Minibinder design against a polymerase beta nucleotidyltransferase domain-containing protein from Bacillota

Target sequence: MNEAENIINEIKEKLIDTINPKAIILFGSTAKNDNDENSDIDLLIIWDGVEDLNNVQRRIKLREIIGFVNKPLDILTYTSDELKQVIKDDRSFTATIIKEGKIIYG

Starting binder, 94 residues: MASLEEVLKKAEKIAEKVSEIVGGKPELKVEREEPIKGEPVKVSDPNYLVIVDPENNLSAVLYLQKVEDKLNVFGYMFGDGYLVKLRIRLRLKQ

The two are predicted to dock like this:
Amino acid sequence: MNEAENIINEIKEKLIDTINPKAIILFGSTAKNDNDENSDIDLLIIWDGVEDLNNVQRRIKLREIIGFVNKPLDILTYTSDELKQVIKDDRSFTATIIKEGKIIYG
Amino acid sequence: MASLEEVLKKAEKIAEKVSEIVGGKPELKVEREEPIKGEPVKVSDPNYLVIVDPENNLSAVLYLQKVEDKLNVFGYMFGDGYLVKLRIRLRLKQ
């Protein structure tokens, strides 16, 4: 129905089929059902098992896997170990995503 | 950890550099991620712009996404070993 929902489902299917991440979390204005058609799609992807890439390199790889989408798309990713590190501060940006975001896979 | 004022000044400098390259007036949003230690990466993909300014302890990796008449920039600014998330949007001339 919703164009953003269709795009999110396509991204979800690609990621499951290629890397099978531990989790995919939708956050930001689209997760809040903000009525702005120009809202970004914001995804946090928990992805283990890529030890030779740093965090930014993993974000680049995820965009390569997802390919072009016709809606602004922001990608964050952490391994499980990185996630544990960043949420030690329970008021951090990422801790807020975990509390308020919508888990769409995992 | 850098102050919020320092982060915003660096982010505004990044937005100016993007505006110089592509034209238009940037709309800048800054979102702090946690301090994950990150290093600048070299990217040869034409959808990415890498900015390195060692005199100002400033580097950024920016993904450039054209959607209709807007250029959306999703990037990460590095300084003092920390990662700051940037969003820049510019309206392209018809």

The binder lays a β-sheet and a neighbouring loop across the target. The site includes an acidic group of target residues (D40, D42, D74), the stretch from F68 to L76, a helix bearing V56, R59, I60 and R63, and a patch around Y78, V86 and F93. All structures and outcomes here come from computational prediction of the interface, not from measurement. Each candidate is made from, and compared with, the working design, meaning the best one so far. Mutations are always in the binder.

1. E31Y/V67I/F74L changes three strand residues. E31 touches target F93 but lies near the like-charged D74, V67 rests on target N70, K71 and P72, and F74 covers target D40 and P72 through D74. Predicted binding to the target gets better, and this becomes the working design. Y31 keeps the F93 contact without the repulsion, I67 keeps valine's partners, and L74 touches only P72. Binder R32 gains a salt bridge to target D89 and a backbone hydrogen bond to F93, though it nears R91, while binder E33 and E34 lose target R59 and S92 respectively. Relief of charge repulsion may help, but no mutation is isolated.

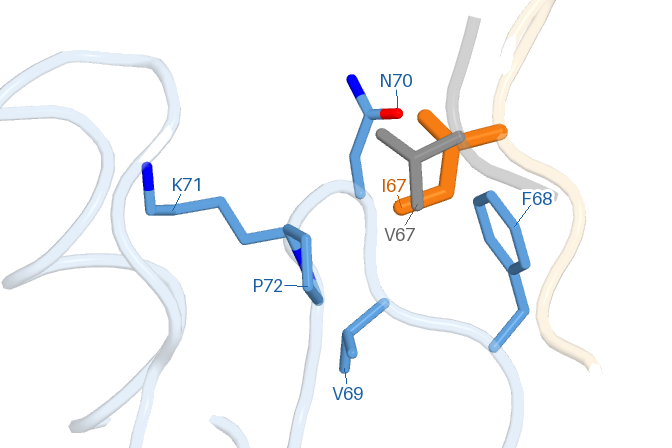
V67I beside target F68 through P72, with the old side chain gray, the new one orange and target residues blue. Throughout, dashed lines are the polar contacts of just the one model drawn; a bond that most other predictions lack is treated as absent in the text.

2. N72G removes a fourth-strand side chain that lies against target P72. The modelled interaction with the target suffers badly, and the candidate is dropped. G72 has no lasting contact, and binder I67 also loses P72. Glycine's flexibility probably loosens the strand as well as uncovering the proline.

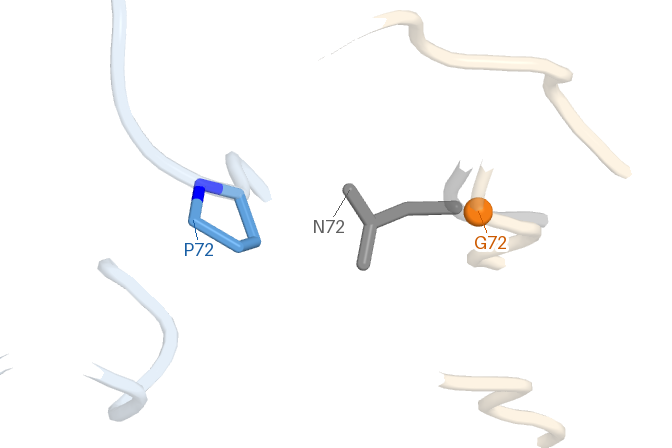
N72G next to target P72.

3. L74S/R87K replaces the leucine on target P72 and a fifth-strand arginine paired with target D40. The predicted affinity stays about where it was, so the working design stands. S74 hydrogen-bonds to target D74, and K87 preserves the salt bridge. A polar contact may be making up for the lost hydrophobic one.

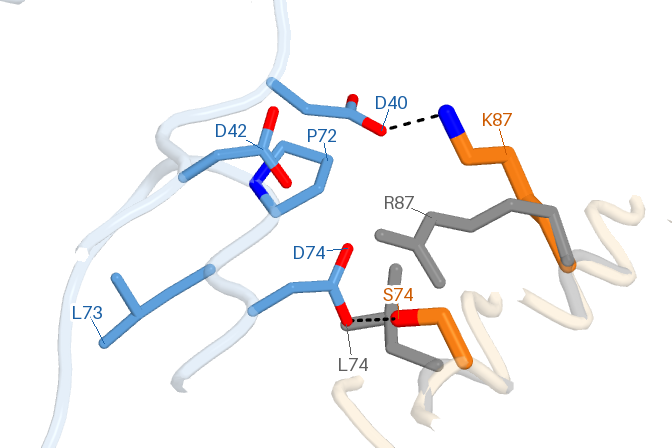
L74S/R87K with target D40, D42 and P72 through D74.

4. G38S/K66R changes a loop glycine with no lasting target contact and a third-strand lysine that grazes target F68. Binding is predicted to improve, and both mutations are kept. Neither new residue makes a firmer contact, although binder F78 now reaches target L76. Serine might steady the loop, but the contacts do not explain the gain.

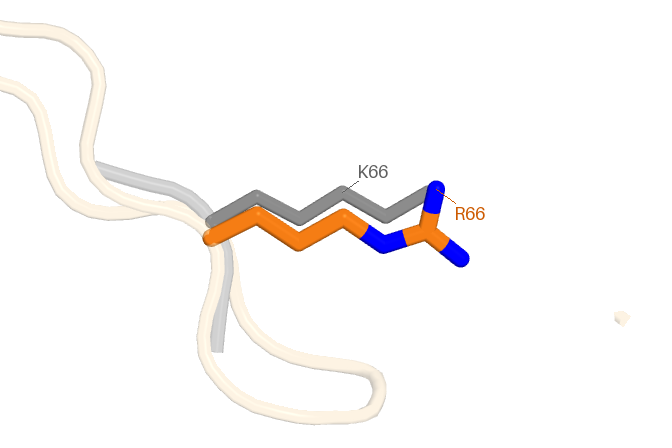
K66R, with no target residue near enough to be drawn.

5. I51V trims a second-strand residue that has no regular partner on the target. Computed binding is essentially unchanged, and I51 stays. Valine makes no contact either, and this similar β-branched side chain probably serves the sheet equally well.

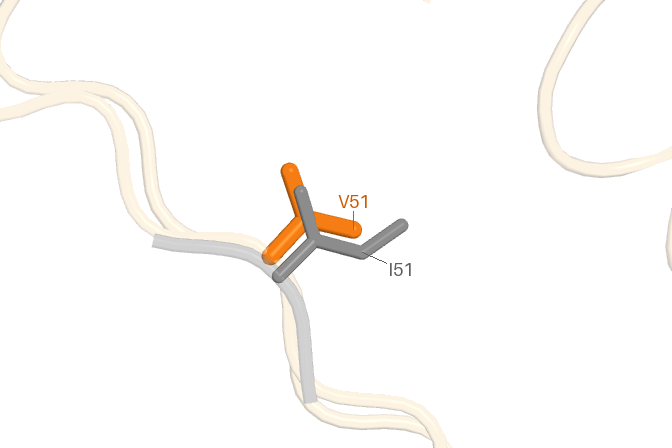
I51V, with no target residue close enough to show.

6. I36H/V41Q makes two hydrophobic loop residues polar. I36 sits against target N55 and Y78, and V41 against target V56 and Q57. The modelled interaction suffers, and the pair is discarded. H36 keeps isoleucine's partners and adds E82, but Q41 leaves V56 and only skims N54 and Q57. Binder V61, Y76 and F78 also lose contacts. The loop likely seats better with nonpolar side chains, though either mutation could be responsible.

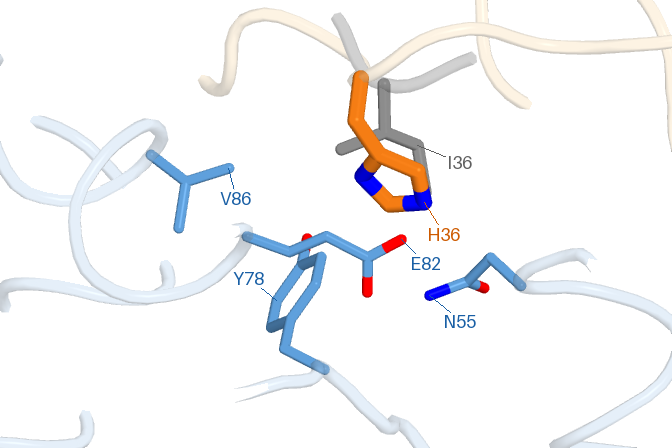
I36H among target N55, Y78, E82 and V86.

7. Q65E/R87S alters a third-strand glutamine that hydrogen-bonds to the target backbone at V69, K71 and L73, and the arginine now bridging target D40 and D74. The expected affinity hardly moves, and neither mutation is kept. E65 trades the backbone bonds for a salt bridge to target R63, and S87 loses touch with the target. Binder K85 picks up a salt bridge to D74, so the new pairings plausibly offset the losses.

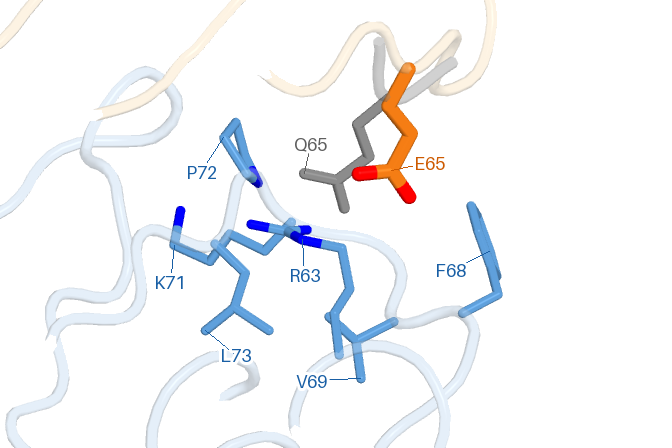
Q65E with target R63, V69, K71 and L73.

8. L74I/K85E swaps the leucine on target P72 and L73 for its isomer and reverses a fifth-strand charge paired with target D42. Predicted binding weakens, so the working design stands. I74 keeps leucine's contacts and adds D74, while E85 faces the like charges of target D42 and D74. That repulsion is the likelier cause, although it is not tested alone.

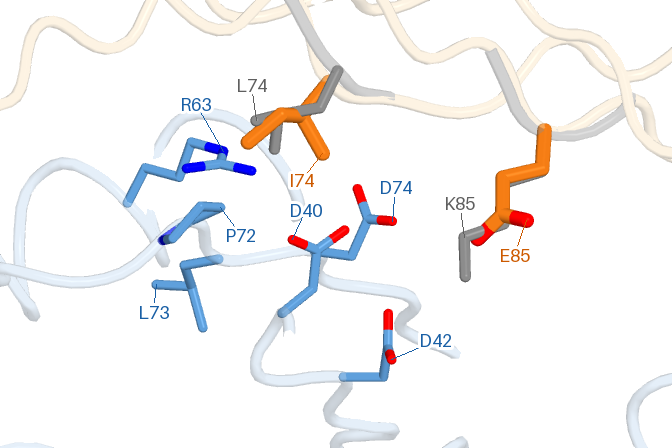
L74I/K85E near target D40, D42 and P72 through D74.

9. E34G/G79I changes a loop glutamate that touches target V86 close to the acidic D89, and a fourth-strand glycine with no lasting target contact. Binding gets better in the prediction, and this becomes the working design. G34 only brushes target Q85 and V86, I79 stays off the target, and a few contacts elsewhere lapse. The gain may come from removing repulsion, from isoleucine's greater preference for strands, or from both.

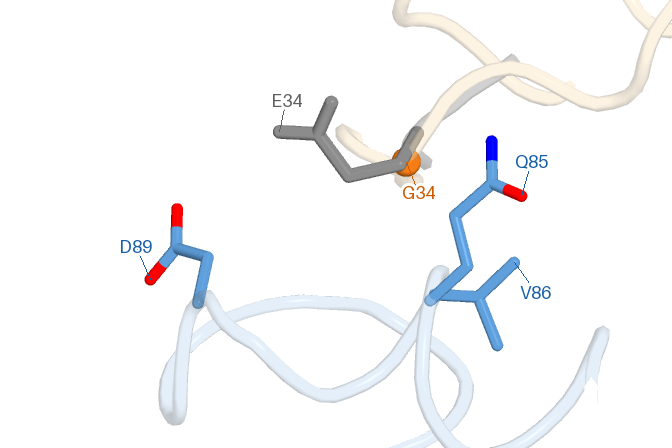
E34G beside target Q85, V86 and D89.

10. S59Q/L74F lengthens a third-strand serine that grazes target V56 and R59, and restores phenylalanine where leucine touches target P72 and D74. The computed interaction is largely unaffected, and the candidate is set aside. Q59 settles against V56, F74 covers P72 and L73, and binder Y48 gains a hydrogen bond to target R63. Binder Q65 loses its bonds to target K71 and L73, and N72 loses P72, so gains and losses may cancel. This also suggests that the cost of N72G goes beyond its own proline contact.

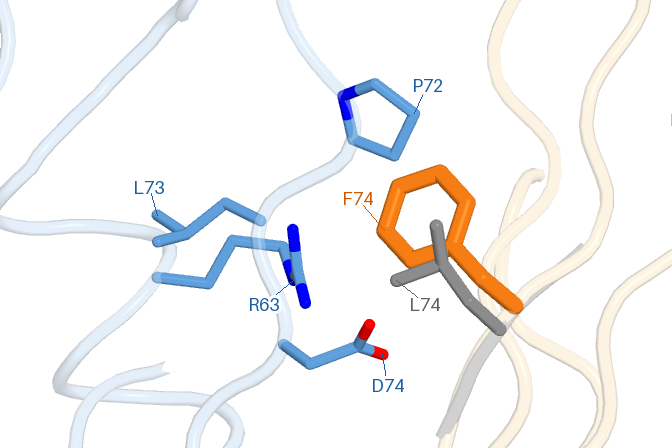
L74F with target R63 and P72 through D74.

11. V43M/Y48L/F78N changes residues facing the target helix. Loop residue V43 touches target I60, strand residue Y48 touches I60 and R63, and F78 lies against target R59 and Y78. The predicted affinity stays about level, and nothing is carried forward. M43 adds Q57, L48 keeps tyrosine's partners, and N78 exchanges ring packing for a hydrogen bond to R59. Nonpolar cover of I60 survives, which may explain the tolerance.

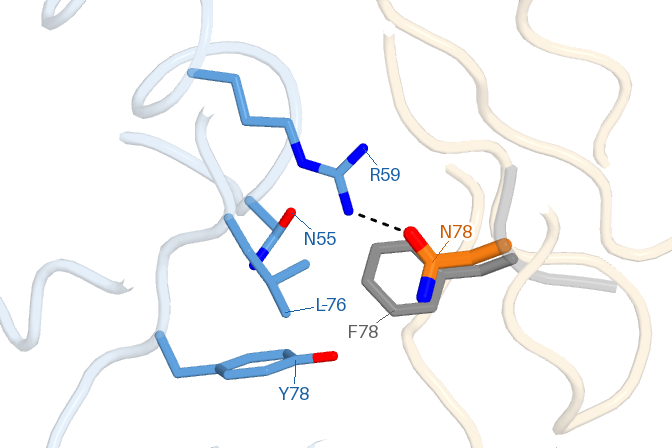
F78N among target N55, R59, L76 and Y78.

12. E39I/L74K/F78K replaces a loop glutamate that skims target N54, the leucine on target P72 and D74, and the phenylalanine on target R59 and Y78. Modelled binding weakens, and the candidate is dropped. I39 forms a backbone hydrogen bond to N54, K74 a salt bridge to D40, and K78 a hydrogen bond to target Y78. However, binder V61 and Y76 lose target R59, and Y76 also loses I75. Lysine may sit poorly near R59, disturbing the central packing more than the new bonds repay.

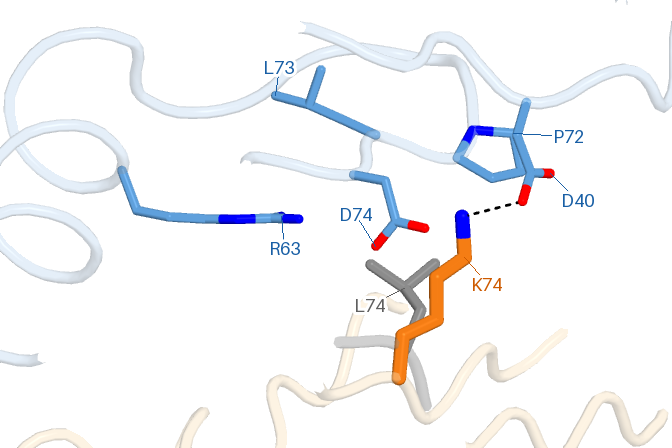
L74K with target D40, R63 and P72 through D74.

13. L64K puts a charge on a third-strand position with no lasting target contact. Predicted binding gets better, and the mutation joins the working design. K64 makes no contact either, but binder S38, E39 and S59 gain hydrogen bonds to target V56, N54 and R59 respectively, while V43 leaves I60. The effect appears indirect, perhaps a small shift in how the sheet and loop sit.

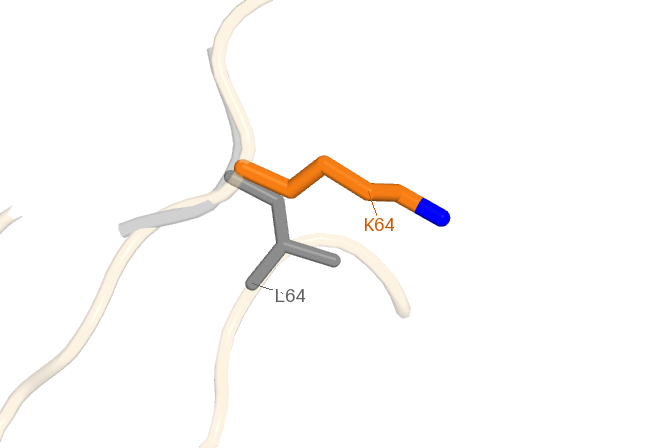
L64K, with no target residue within drawing range.

14. R32Y/K70Y/K85N removes three positive charges. R32 bonds to the backbone of target F93 near the like-charged R91, K70 hydrogen-bonds to target N38, and K85 bridges target D40, D42 and D74. The computed interaction suffers heavily, and the working design stands. Y32 keeps the backbone bond and gains contacts with D89, R91 and S92, but Y70 loses its partner and N85 makes only glancing contacts. Binder E33 also lets go of the target backbone at F93 and T94. Losing the lysine at the acidic group is a likely contributor, in line with candidate 8.

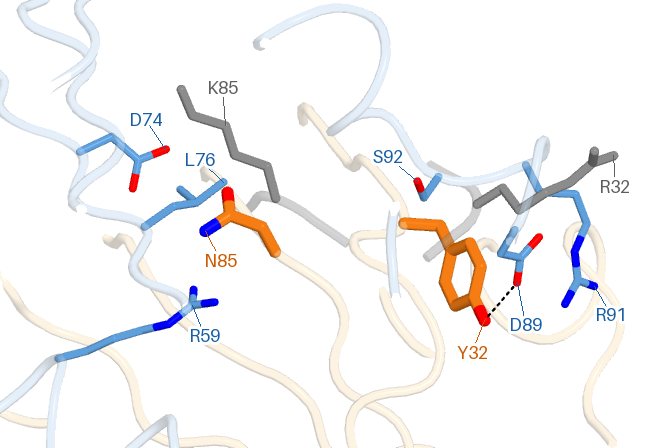
R32Y/K85N with target R59, D74, L76, D89, R91 and S92, the old binder laid onto the new pose.

15. I36K/I67A/R89N replaces the loop isoleucine nestled among target N55, Y78, E82 and V86, the strand isoleucine on target N70 through P72, and an arginine that grazes target N38. The predicted affinity falls sharply, and the candidate is discarded. K36 retains only N55 and approaches the positive target R58, A67 just reaches N70, and N89 has no partner. Binder S38 and E39 lose their hydrogen bonds too. Stripping hydrophobic packing from both ends of the interface probably accounts for much of the loss.

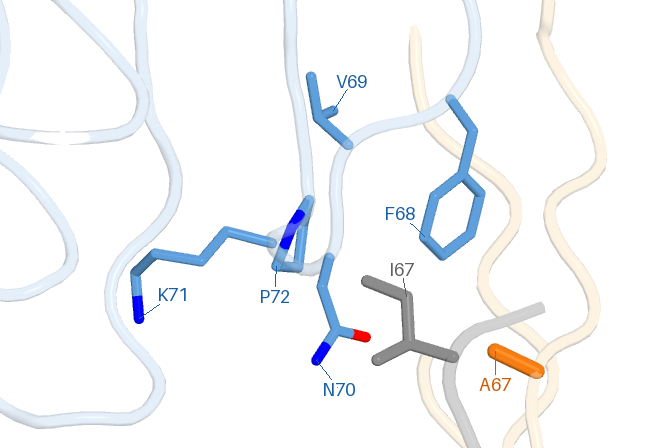
I67A beside target F68 through P72.

16. F78Y/R87Y adds a hydroxyl to the ring on target R59 and Y78, and replaces the arginine paired with target D40. Binding is predicted to weaken, and neither mutation is kept. The tyrosine at 78 keeps its packing and hydrogen-bonds to target Y78, while Y87 only brushes target N38 and P72. Binder S38 and S59 lose their bonds to target V56 and R59. Since candidate 7 tolerates serine at 87, the lost salt bridge may matter less than the added bulk.

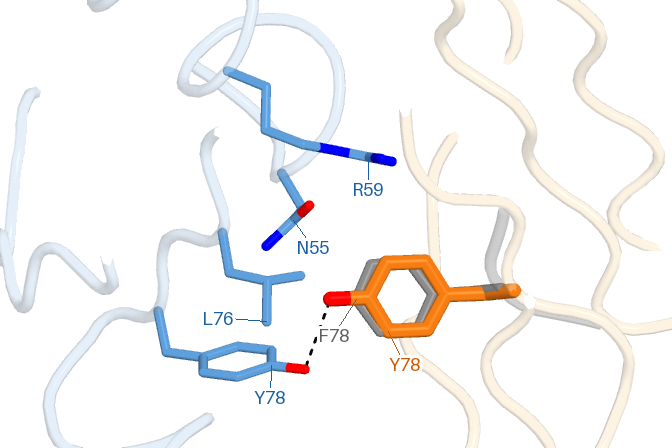
F78Y among target N55, R59, L76 and Y78.

The best design overall is candidate 13, carrying E31Y/E34G/G38S/L64K/K66R/V67I/F74L/G79I. It is predicted to bind far better than the starting binder, and its interface is modelled with confidence.

Final sequence: MASLEEVLKKAEKIAEKVSEIVGGKPELKVYREGPIKSEPVKVSDPNYLVIVDPENNLSAVLYKQRIEDKLNVLGYMFIDGYLVKLRIRLRLKQ

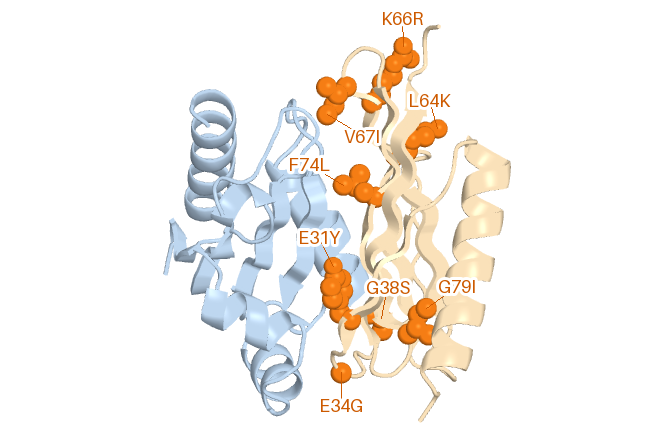
The whole final complex, with the target pale blue, the binder pale orange and side chains that differ from the start as orange spheres.

Against this target, the predictions favor a positive side chain at binder position 85, facing target D40, D42 and D74. They favor hydrophobic residues at binder 36, 41 and 67, covering the target's Y78/V86 patch, V56 and the N70 to P72 loop respectively. Binder Y76 holds the centre along target D74 to L76, while Y31, R32 and E33 grip target F93 and T94. Most of these preferences rest on combined mutations or modelled contacts. Only N72G and L64K show a clear effect alone, favoring asparagine over glycine at 72 and lysine over leucine at 64, away from direct contact.

Binder positions 65, 74, 78 and 87 accept some polar substitutions, apparently when other contacts compensate. The predictions argue against acidic residues near the target's aspartates, lysine near its R58 and R59, and shrinking the side chains at binder 67 and 72. A new hydrogen bond or salt bridge does not reliably pay for disturbed packing.